The target was a DUF4326 domain-containing protein: MCKVYNLKTDNIPPSAVYCGRGSRFGNPFKIGVDGTRKQVIERFKNEILPTLDVSELKGKDLVCFCKPLPCHCDAILEKANTPTLEI

The starting binder was a nanobody (VHH), numbered sequentially along its chain: EVQLVESGGGLVQPGRSLTLSCAASGFTVRDNLMGWYRQAPGKQRELVALISKTFIFYADSVKGRFTISRDNAKNSIYLQMNSLRPEDTALYYCAKLERDYSNPYYYEYYYWGQGTQVTVSS

Co-folded model of the target and the binder:
Amino acid sequence: MCKVYNLKTDNIPPSAVYCGRGSRFGNPFKIGVDGTRKQVIERFKNEILPTLDVSELKGKDLVCFCKPLPCHCDAILEKANTPTLEI
Amino acid sequence: EVQLVESGGGLVQPGRSLTLSCAASGFTVRDNLMGWYRQAPGKQRELVALISKTFIFYADSVKGRFTISRDNAKNSIYLQMNSLRPEDTALYYCAKLERDYSNPYYYEYYYWGQGTQVTVSS
């Protein structure tokens, strides 16, 4: 089962992919500047995530600095591992 | 007191190599999230590489060319920069990253060094 790990506090699998700020999967919206934690995650889900190609992340664990708090990586994990119905 | 002192920058030709060093005091690099960032003129400071106790990350623009490392005995981190390009020209900063869950506006704190200049030009 794929998980989101904390970069500092967790023992991270070698295959995990960093999706925090500074990576191409990072959330550009900042808590306190662009909204609350919930709001910046929703903005990411609505404005950024649909434009991201997350296919390479299917079946992989993710790494950020935010866990155990909710973060945009939860949405990335969901999108990457949801089957795409096409054609 | 947390202090970070970068060194090793300089002027080099494209394709050459440099090694940056960051000497830390006031904490141990072994147990902390550390990184290299860079800021080109007129641009925002951007992440280059991160190192934690168990994990290393590189920005896509430097992956395969740059290597971050740690020497716990010298309480230092390094950035080996190979195959340098003009777009790598920037002020390079060592950083210690910390998180404060009690701050509703800024839960991440950065402790910065003064930076070391890297200029890649023919």
């Amino acid at each position: 089962m794929c998980k989101v790990y904390n970069l500092k506090t967790d023992n991270i699998p070698p295959s995990a992919v960093y999706c925090g700020r500074g990576s191409r999967f990072g959330n550009p919206f900042k808590i306190g500047v662009d909204g609350t934690r919930k709001q910046v995650i929703e903005r990411f889900k609505n404005e950024i995530l649909p434009t991201l190609d997350v296919s390479e992340l299917k079946g992989k664990d993710l790494v950020c600095f935010c866990k155990p708090l909710p973060c945009h990586c939860d949405a990335i994990l969901e999108k990457a591992n949801t089957p795409t119905l096409e054609i | 007191e947390v202090q970070l002192v970068e060194s090793g920058g300089g002027l080099v030709q494209p394709g050459r190599s440099l090694t940056l060093s960051c000497a830390a005091s006031g904490f141990t690099v072994r147990d902390n999230l550390m990184g290299w960032y860079r800021q080109a003129p007129g641009k925002q400071r951007e992440l280059v590489a991160l190192i934690s106790k168990t994990f290393i990350f590189y920005a896509d623009s430097v992956k395969g060319r740059f290597t971050i490392s740690r020497d716990n005995a010298k309480n230092s981190i390094y950035l080996q920069m190979n195959s340098l390009r003009p777009e790598d020209t920037a002020l390079y900063y060592c950083a210690k990253l910390e998180r404060d869950y009690s701050n509703p506006y800024y839960y991440e704190y950065y402790y910065w060094g003064q930076g070391t200049q890297v200029t890649v030009s023919s």

All structures and effects on binding described here were computed, not measured.

The first mutant, Ser52Gly, changed a CDR2 serine that lay against the target's Leu7 and hydrogen-bonded to its backbone. It was predicted to be very harmful. No reliable bound structure emerged, but glycine cannot make that side-chain bond and may also have loosened the loop.

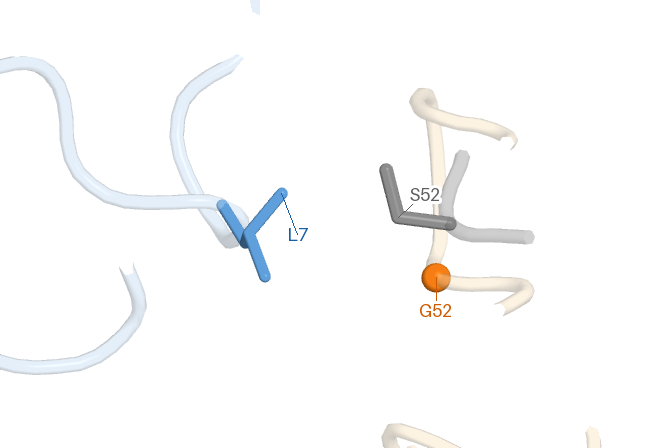
Ser52Gly beside the target's Leu7, with the old side chain in gray, the new residue in orange and the target in blue. Throughout, dashed lines are the polar contacts of just the one model drawn; the discussion ignores those that don't recur across predictions.

Phe55Trp enlarged a CDR2 ring that sat among the target's Leu7, Ile12, Ala16, Tyr18 and Val63. The result was a large predicted loss against the starting design. The complex could not be modelled with confidence; perhaps this hydrophobic pocket had too little room for an indole.

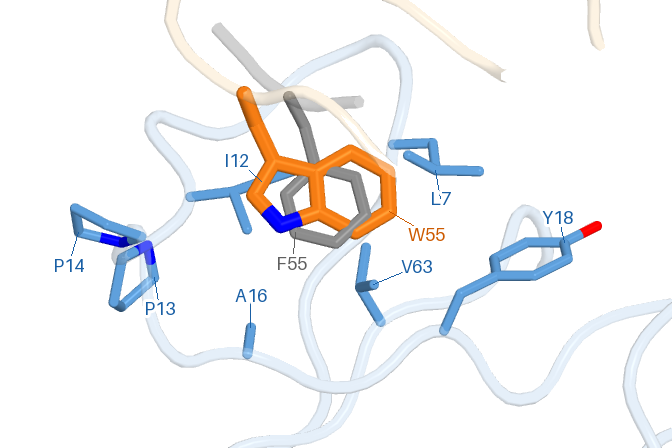
Phe55Trp among target residues including Leu7, Ile12, Ala16, Tyr18 and Val63.

In CDR3, Tyr101Gln replaced a tyrosine that rested on the target's Leu69 and hydrogen-bonded to the backbone of Lys67. This was predicted to be deleterious, and the binder's placement became uncertain. Glutamine can still form hydrogen bonds, so what it lacked was probably the reach or flat surface of the ring.

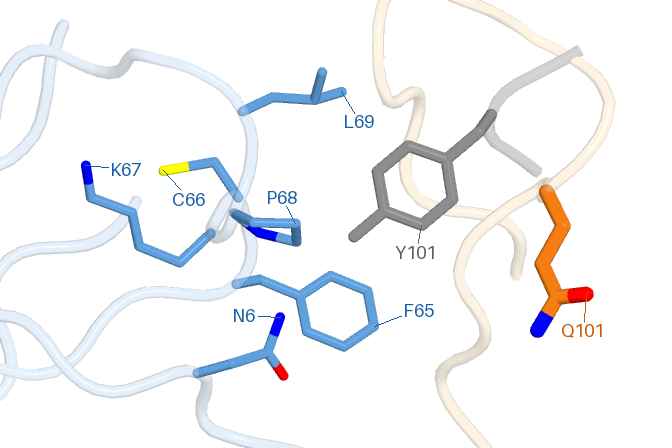
Tyr101Gln with the target's Asn6 and the stretch from Phe65 to Leu69.

Leu33Val shortened a CDR1 side chain in contact with the target's Leu7 and Phe65. It was predicted to be helpful, and this mutant became the running best. Valine kept both contacts and added one with the target's Lys8. The compact, branched side chain may have let the surfaces settle closer while still covering the hydrophobic patch.

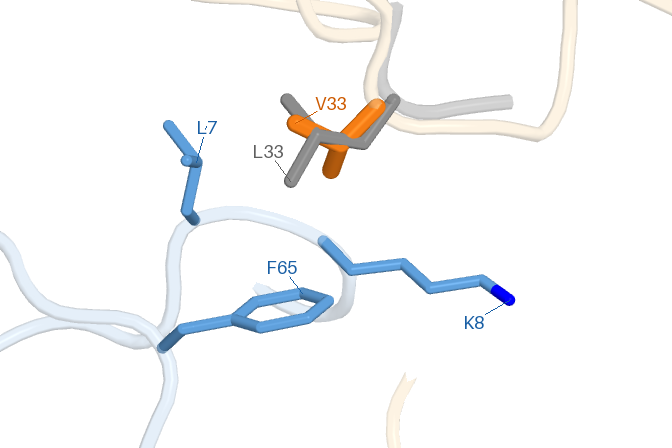
Leu33Val with the target's Leu7, Lys8 and Phe65.

On that background came Phe55Tyr/Tyr105Asp. Phe55 occupied the hydrophobic pocket, while Tyr105 in CDR3 lay against the target's Ile31 and Gly32. The pair gave a predicted gain, and both substitutions were carried forward. Tyr55 retained the pocket contacts and added hydrogen bonds to the target backbone at Ala16 and Tyr18, whereas Asp105 only grazed the target's Ile31, Thr36 and Arg37. A hydroxyl that satisfies backbone groups with little extra bulk is an attractive explanation, but neither substitution was tested alone.

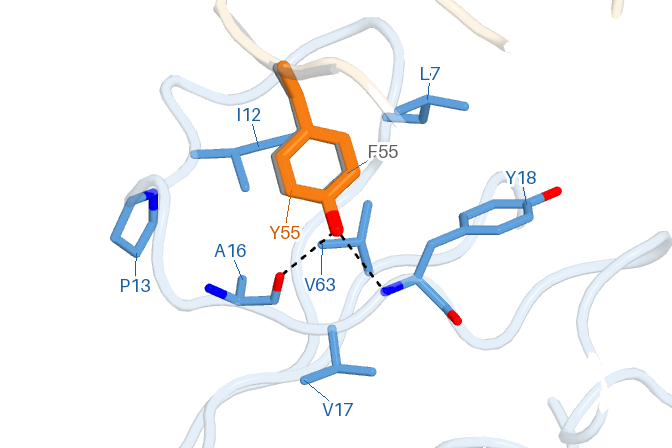
Phe55Tyr among target residues including Leu7, Ile12, Ala16, Tyr18 and Val63.

Glu98Tyr exchanged a CDR3 glutamate, salt-bridged to the target's Lys8, for an aromatic residue. It was predicted to be neutral and was not kept. The bridge disappeared, and the tyrosine merely brushed the target's Phe65. The ion pair was apparently worth little, as is common when water competes for the charges.

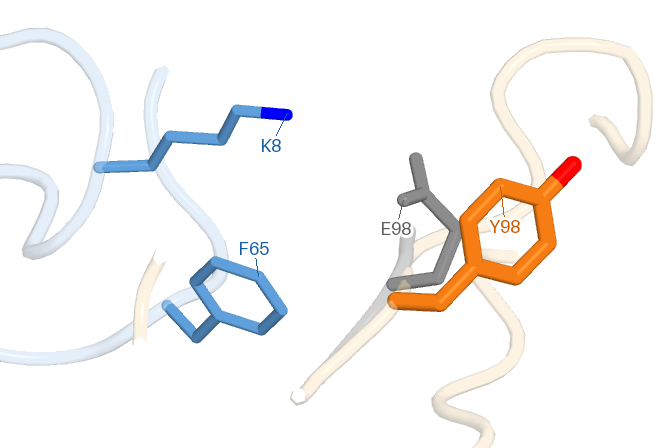
Glu98Tyr with the target's Lys8 and Phe65.

Glu98Phe replaced the same partner of the target's Lys8 with a ring lacking the hydroxyl. This was predicted to be harmless but no improvement, so Glu98 stayed. Phenylalanine also made only glancing contact with the target's Phe65, suggesting that neither ring found much to pack against.

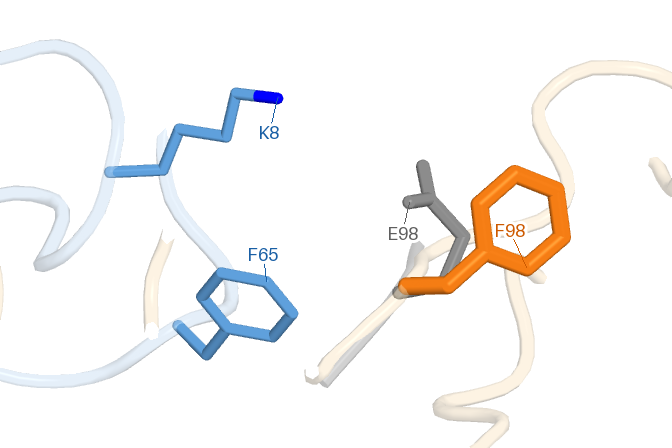
Glu98Phe with the target's Lys8 and Phe65.

Further along CDR3, Tyr107Asp put an acid in place of a ring that leaned on the target's Ile31 and Gly32. The substitution was predicted to be beneficial and joined the running best. Asp107 formed a salt bridge with the target's Arg21, packed against Lys30 and Ile31, and hydrogen-bonded to the Ile31 backbone. A short carboxylate probably suited this basic stretch because it could both pair with a charge and accept a backbone hydrogen bond.

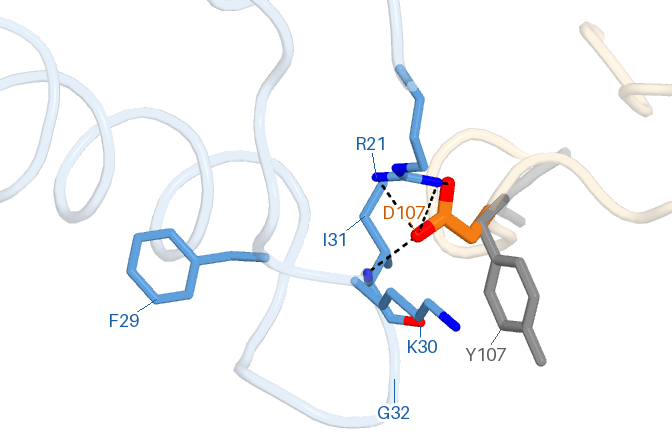
Tyr107Asp with the target's Arg21, Phe29, Lys30, Ile31 and Gly32.

Asp31Gly/Phe57Arg altered a CDR1 aspartate that scarcely reached the target's Lys8 and a CDR2 ring that packed against its Tyr18 and Ser23. A large predicted loss followed. Gly31 remained peripheral, and Arg57 contacted the target's Val17 instead of the ring's former partners. The binder's Leu47 and Leu50 picked up contacts, but its Thr54 lost backbone hydrogen bonds with the target's Asp10 and Ile12 and packing with Asn11. Putting a charge in place of the ring may have shifted CDR2, although the glycine could also have contributed.

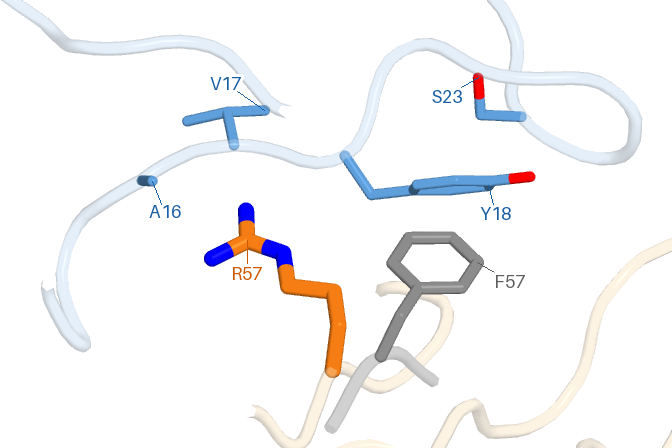
Phe57Arg with the target's Ala16, Val17, Tyr18 and Ser23.

Ser52Ile placed a branched hydrocarbon where serine bonded to the backbone of the target's Leu7. It was predicted to be harmful. Isoleucine still touched Leu7 but made no hydrogen bond, and the binder's Thr54 lost its hold on the target from Asp10 to Ile12. Taken with the glycine result, this suggested that the site needed a side chain both small and polar.

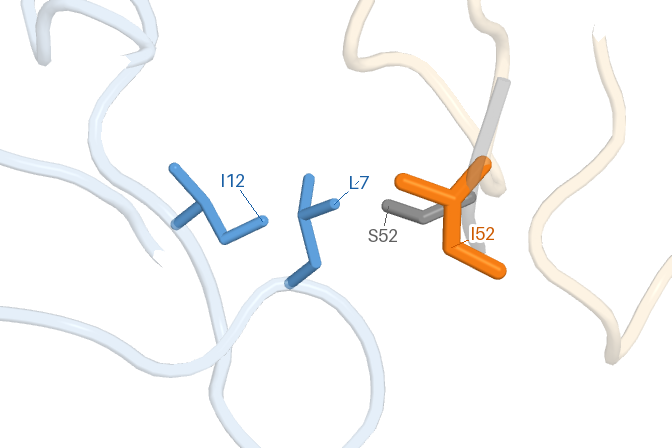
Ser52Ile with the target's Leu7 and Ile12.

Tyr55Asn/Arg99Ala trimmed both the pocket tyrosine and a CDR3 arginine. That arginine packed against the target's Phe65 and Cys66 and hydrogen-bonded to the Phe65 backbone, though it lay near the like charge of the target's Arg37. The mutant was predicted to be strongly deleterious. Asn55 held only the target's Ile12, through packing and a backbone hydrogen bond, and Ala99 kept only the packing with Phe65. The binder's Ser52 and Thr54 also lost hydrogen bonds, while its Leu47 and Phe57 gained contacts. Emptying the pocket was plausibly costly, but the two effects could not be separated.

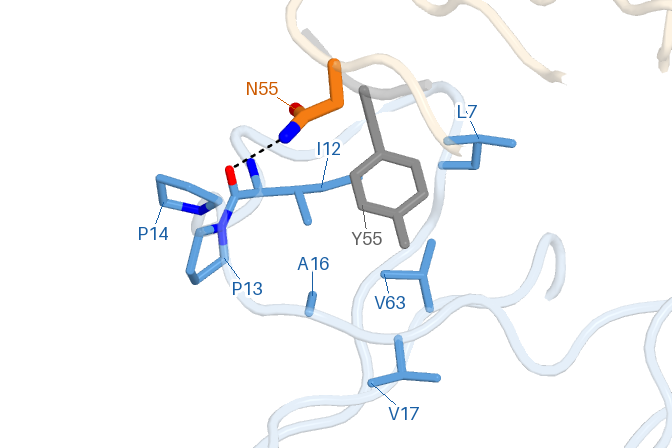
Tyr55Asn among target residues including Leu7, Ile12, Ala16 and Val63.

Arg99Pro/Tyr106Phe changed the same arginine along with a CDR3 tyrosine that skimmed the target's Ile31 and Arg37. This brought a predicted loss. Phe106 was as marginal as the tyrosine, while Pro99 touched the target's Phe65 without the backbone bond or the Cys66 contact. The binder's Thr54 and Tyr101 each lost a contact too. Proline, which donates no hydrogen bond and constrains the loop, seemed the likelier cause, though it was not isolated.

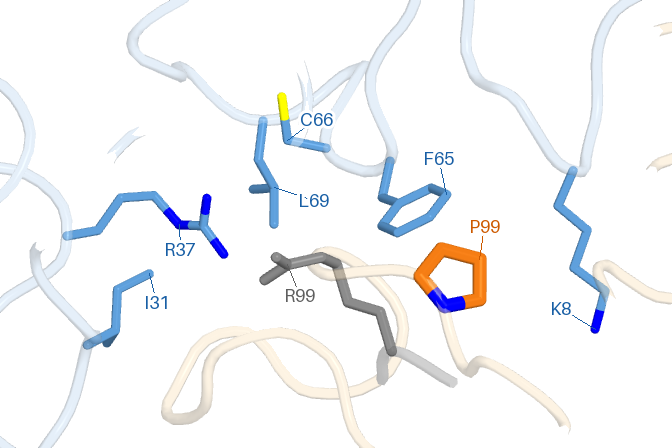
Arg99Pro with target residues including Arg37, Phe65 and Cys66.

Arg99Phe/Tyr109Lys combined another replacement of that arginine with a change at a CDR3 position that had no persistent target contact. It was predicted to be deleterious. Phe99 packed against the target's Phe65 without bonding to its backbone, and Lys109 found no stable partner. The backbones of the binder's Asp31 and Tyr106 gained hydrogen bonds, but Thr54 lost one and Glu98 lost its salt bridge. All three mutants lacking Arg99 fared worse, hinting that its contacts outweighed any repulsion, though each carried a second substitution.

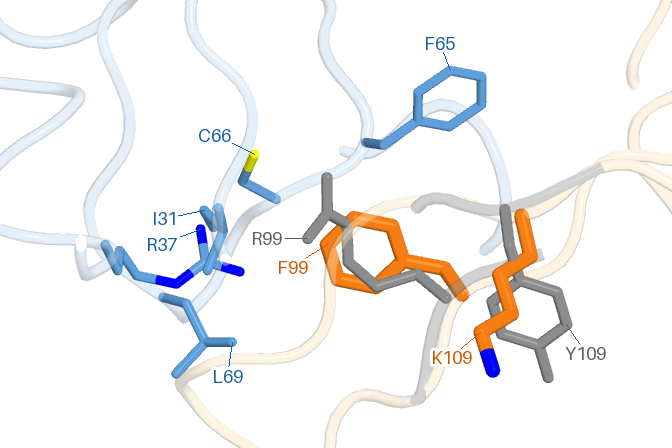
Arg99Phe/Tyr109Lys with the target's Ile31, Arg37, Phe65, Cys66 and Leu69.

Glu108Pro replaced a CDR3 glutamate that, in the running best, paired with the target's Arg21 and lay against Phe65. The change was predicted to be harmful. Proline preserved the packing but not the salt bridge, and the binder's Tyr101 lost the contacts it had by then made with the target's Asn6, Phe65 and Cys66. Both the missing charge and a reshaped loop may have mattered.

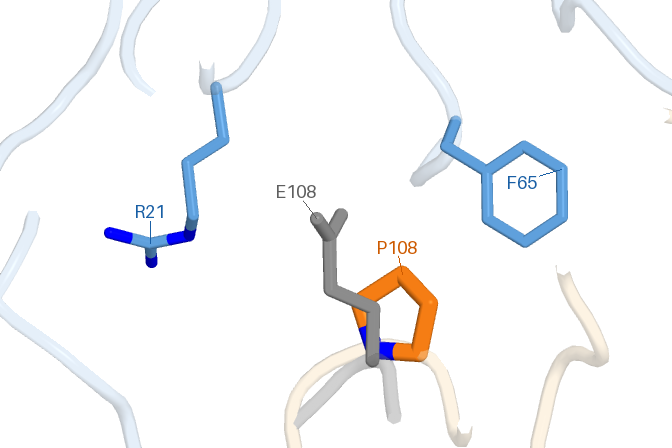
Glu108Pro with the target's Arg21 and Phe65.

Phe57Leu swapped the CDR2 ring lying on the target's Tyr18 and Ser23 for a smaller aliphatic group. The outcome was a predicted loss. Leucine reached Tyr18 but not Ser23, so hydrophobicity alone seemed insufficient without the breadth of the ring.

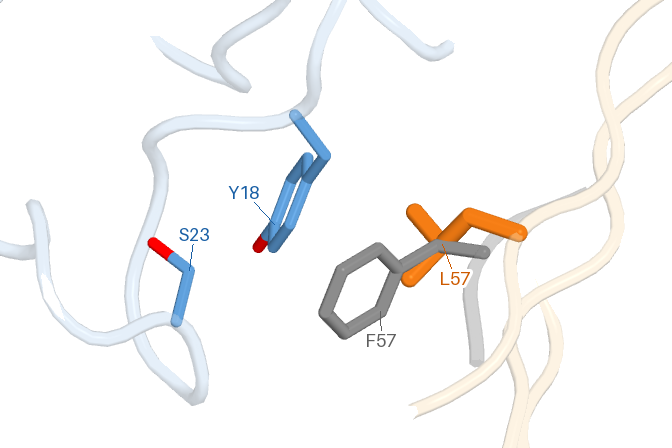
Phe57Leu with the target's Tyr18 and Ser23.

Tyr110Asp introduced an acid at a CDR3 position that only lightly touched the target's Arg21. It was predicted to be very harmful. Asp110 made no lasting target contact, and although the binder's Tyr101 gained one with the target's Pro68, Ser52 and Thr54 in CDR2 lost hydrogen bonds. The tyrosine's own slight contact did not explain so large an effect; it may have supported the conformation of CDR3.

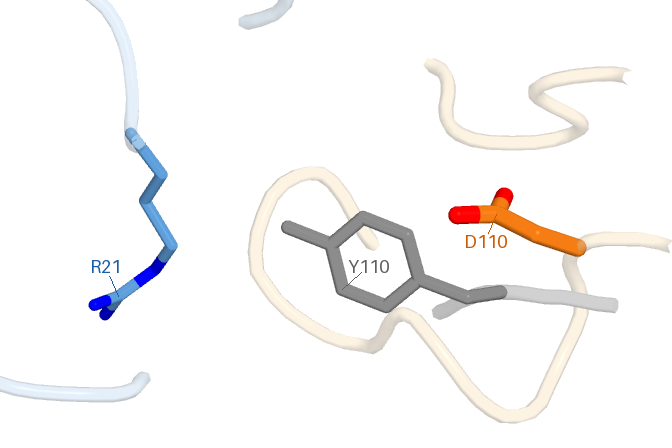
Tyr110Asp with the target's Arg21.

The best design overall carried Leu33Val/Phe55Tyr/Tyr105Asp/Tyr107Asp and showed a large predicted gain over the start, with a confidently modelled interface: EVQLVESGGGLVQPGRSLTLSCAASGFTVRDNVMGWYRQAPGKQRELVALISKTYIFYADSVKGRFTISRDNAKNSIYLQMNSLRPEDTALYYCAKLERDYSNPDYDEYYYWGQGTQVTVSS

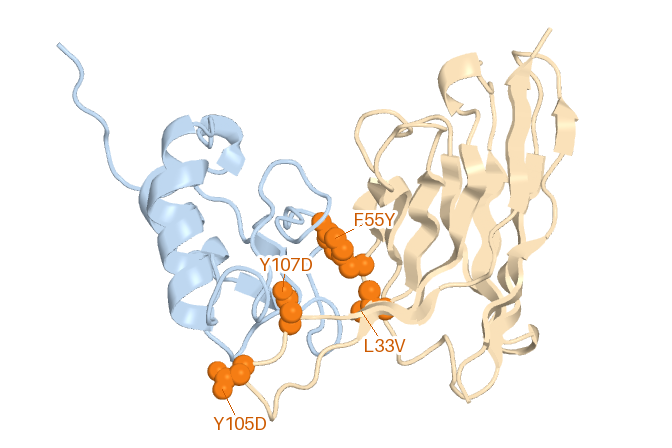
The whole final complex, with the target in pale blue, the binder in pale orange and the side chains that differ from the start as orange spheres.

Overall, the predictions favored a binder anchored through CDR2, with a small hydrogen-bonding serine at 52, Thr54 bonded to the target backbone, a single aromatic ring at 55 (tyrosine in the best design) and phenylalanine at 57 against the target's Tyr18. In CDR1 they preferred a compact valine at 33 against the target's Leu7 and Phe65. In CDR3 they favored acids at 107 and 108 facing the target's Arg21, tyrosine at 101 and, less certainly, arginine at 99, while position 98 tolerated aromatic residues. They argued against glycine or bulk at 52, an oversized or probably an undersized side chain at 55, removal of the rings at 57, 101 or 110, and proline at the CDR3 contacts tested. Negative charge was not favored everywhere: aspartate was predicted to help at 107, where it found partners, and to harm at 110, where it found none.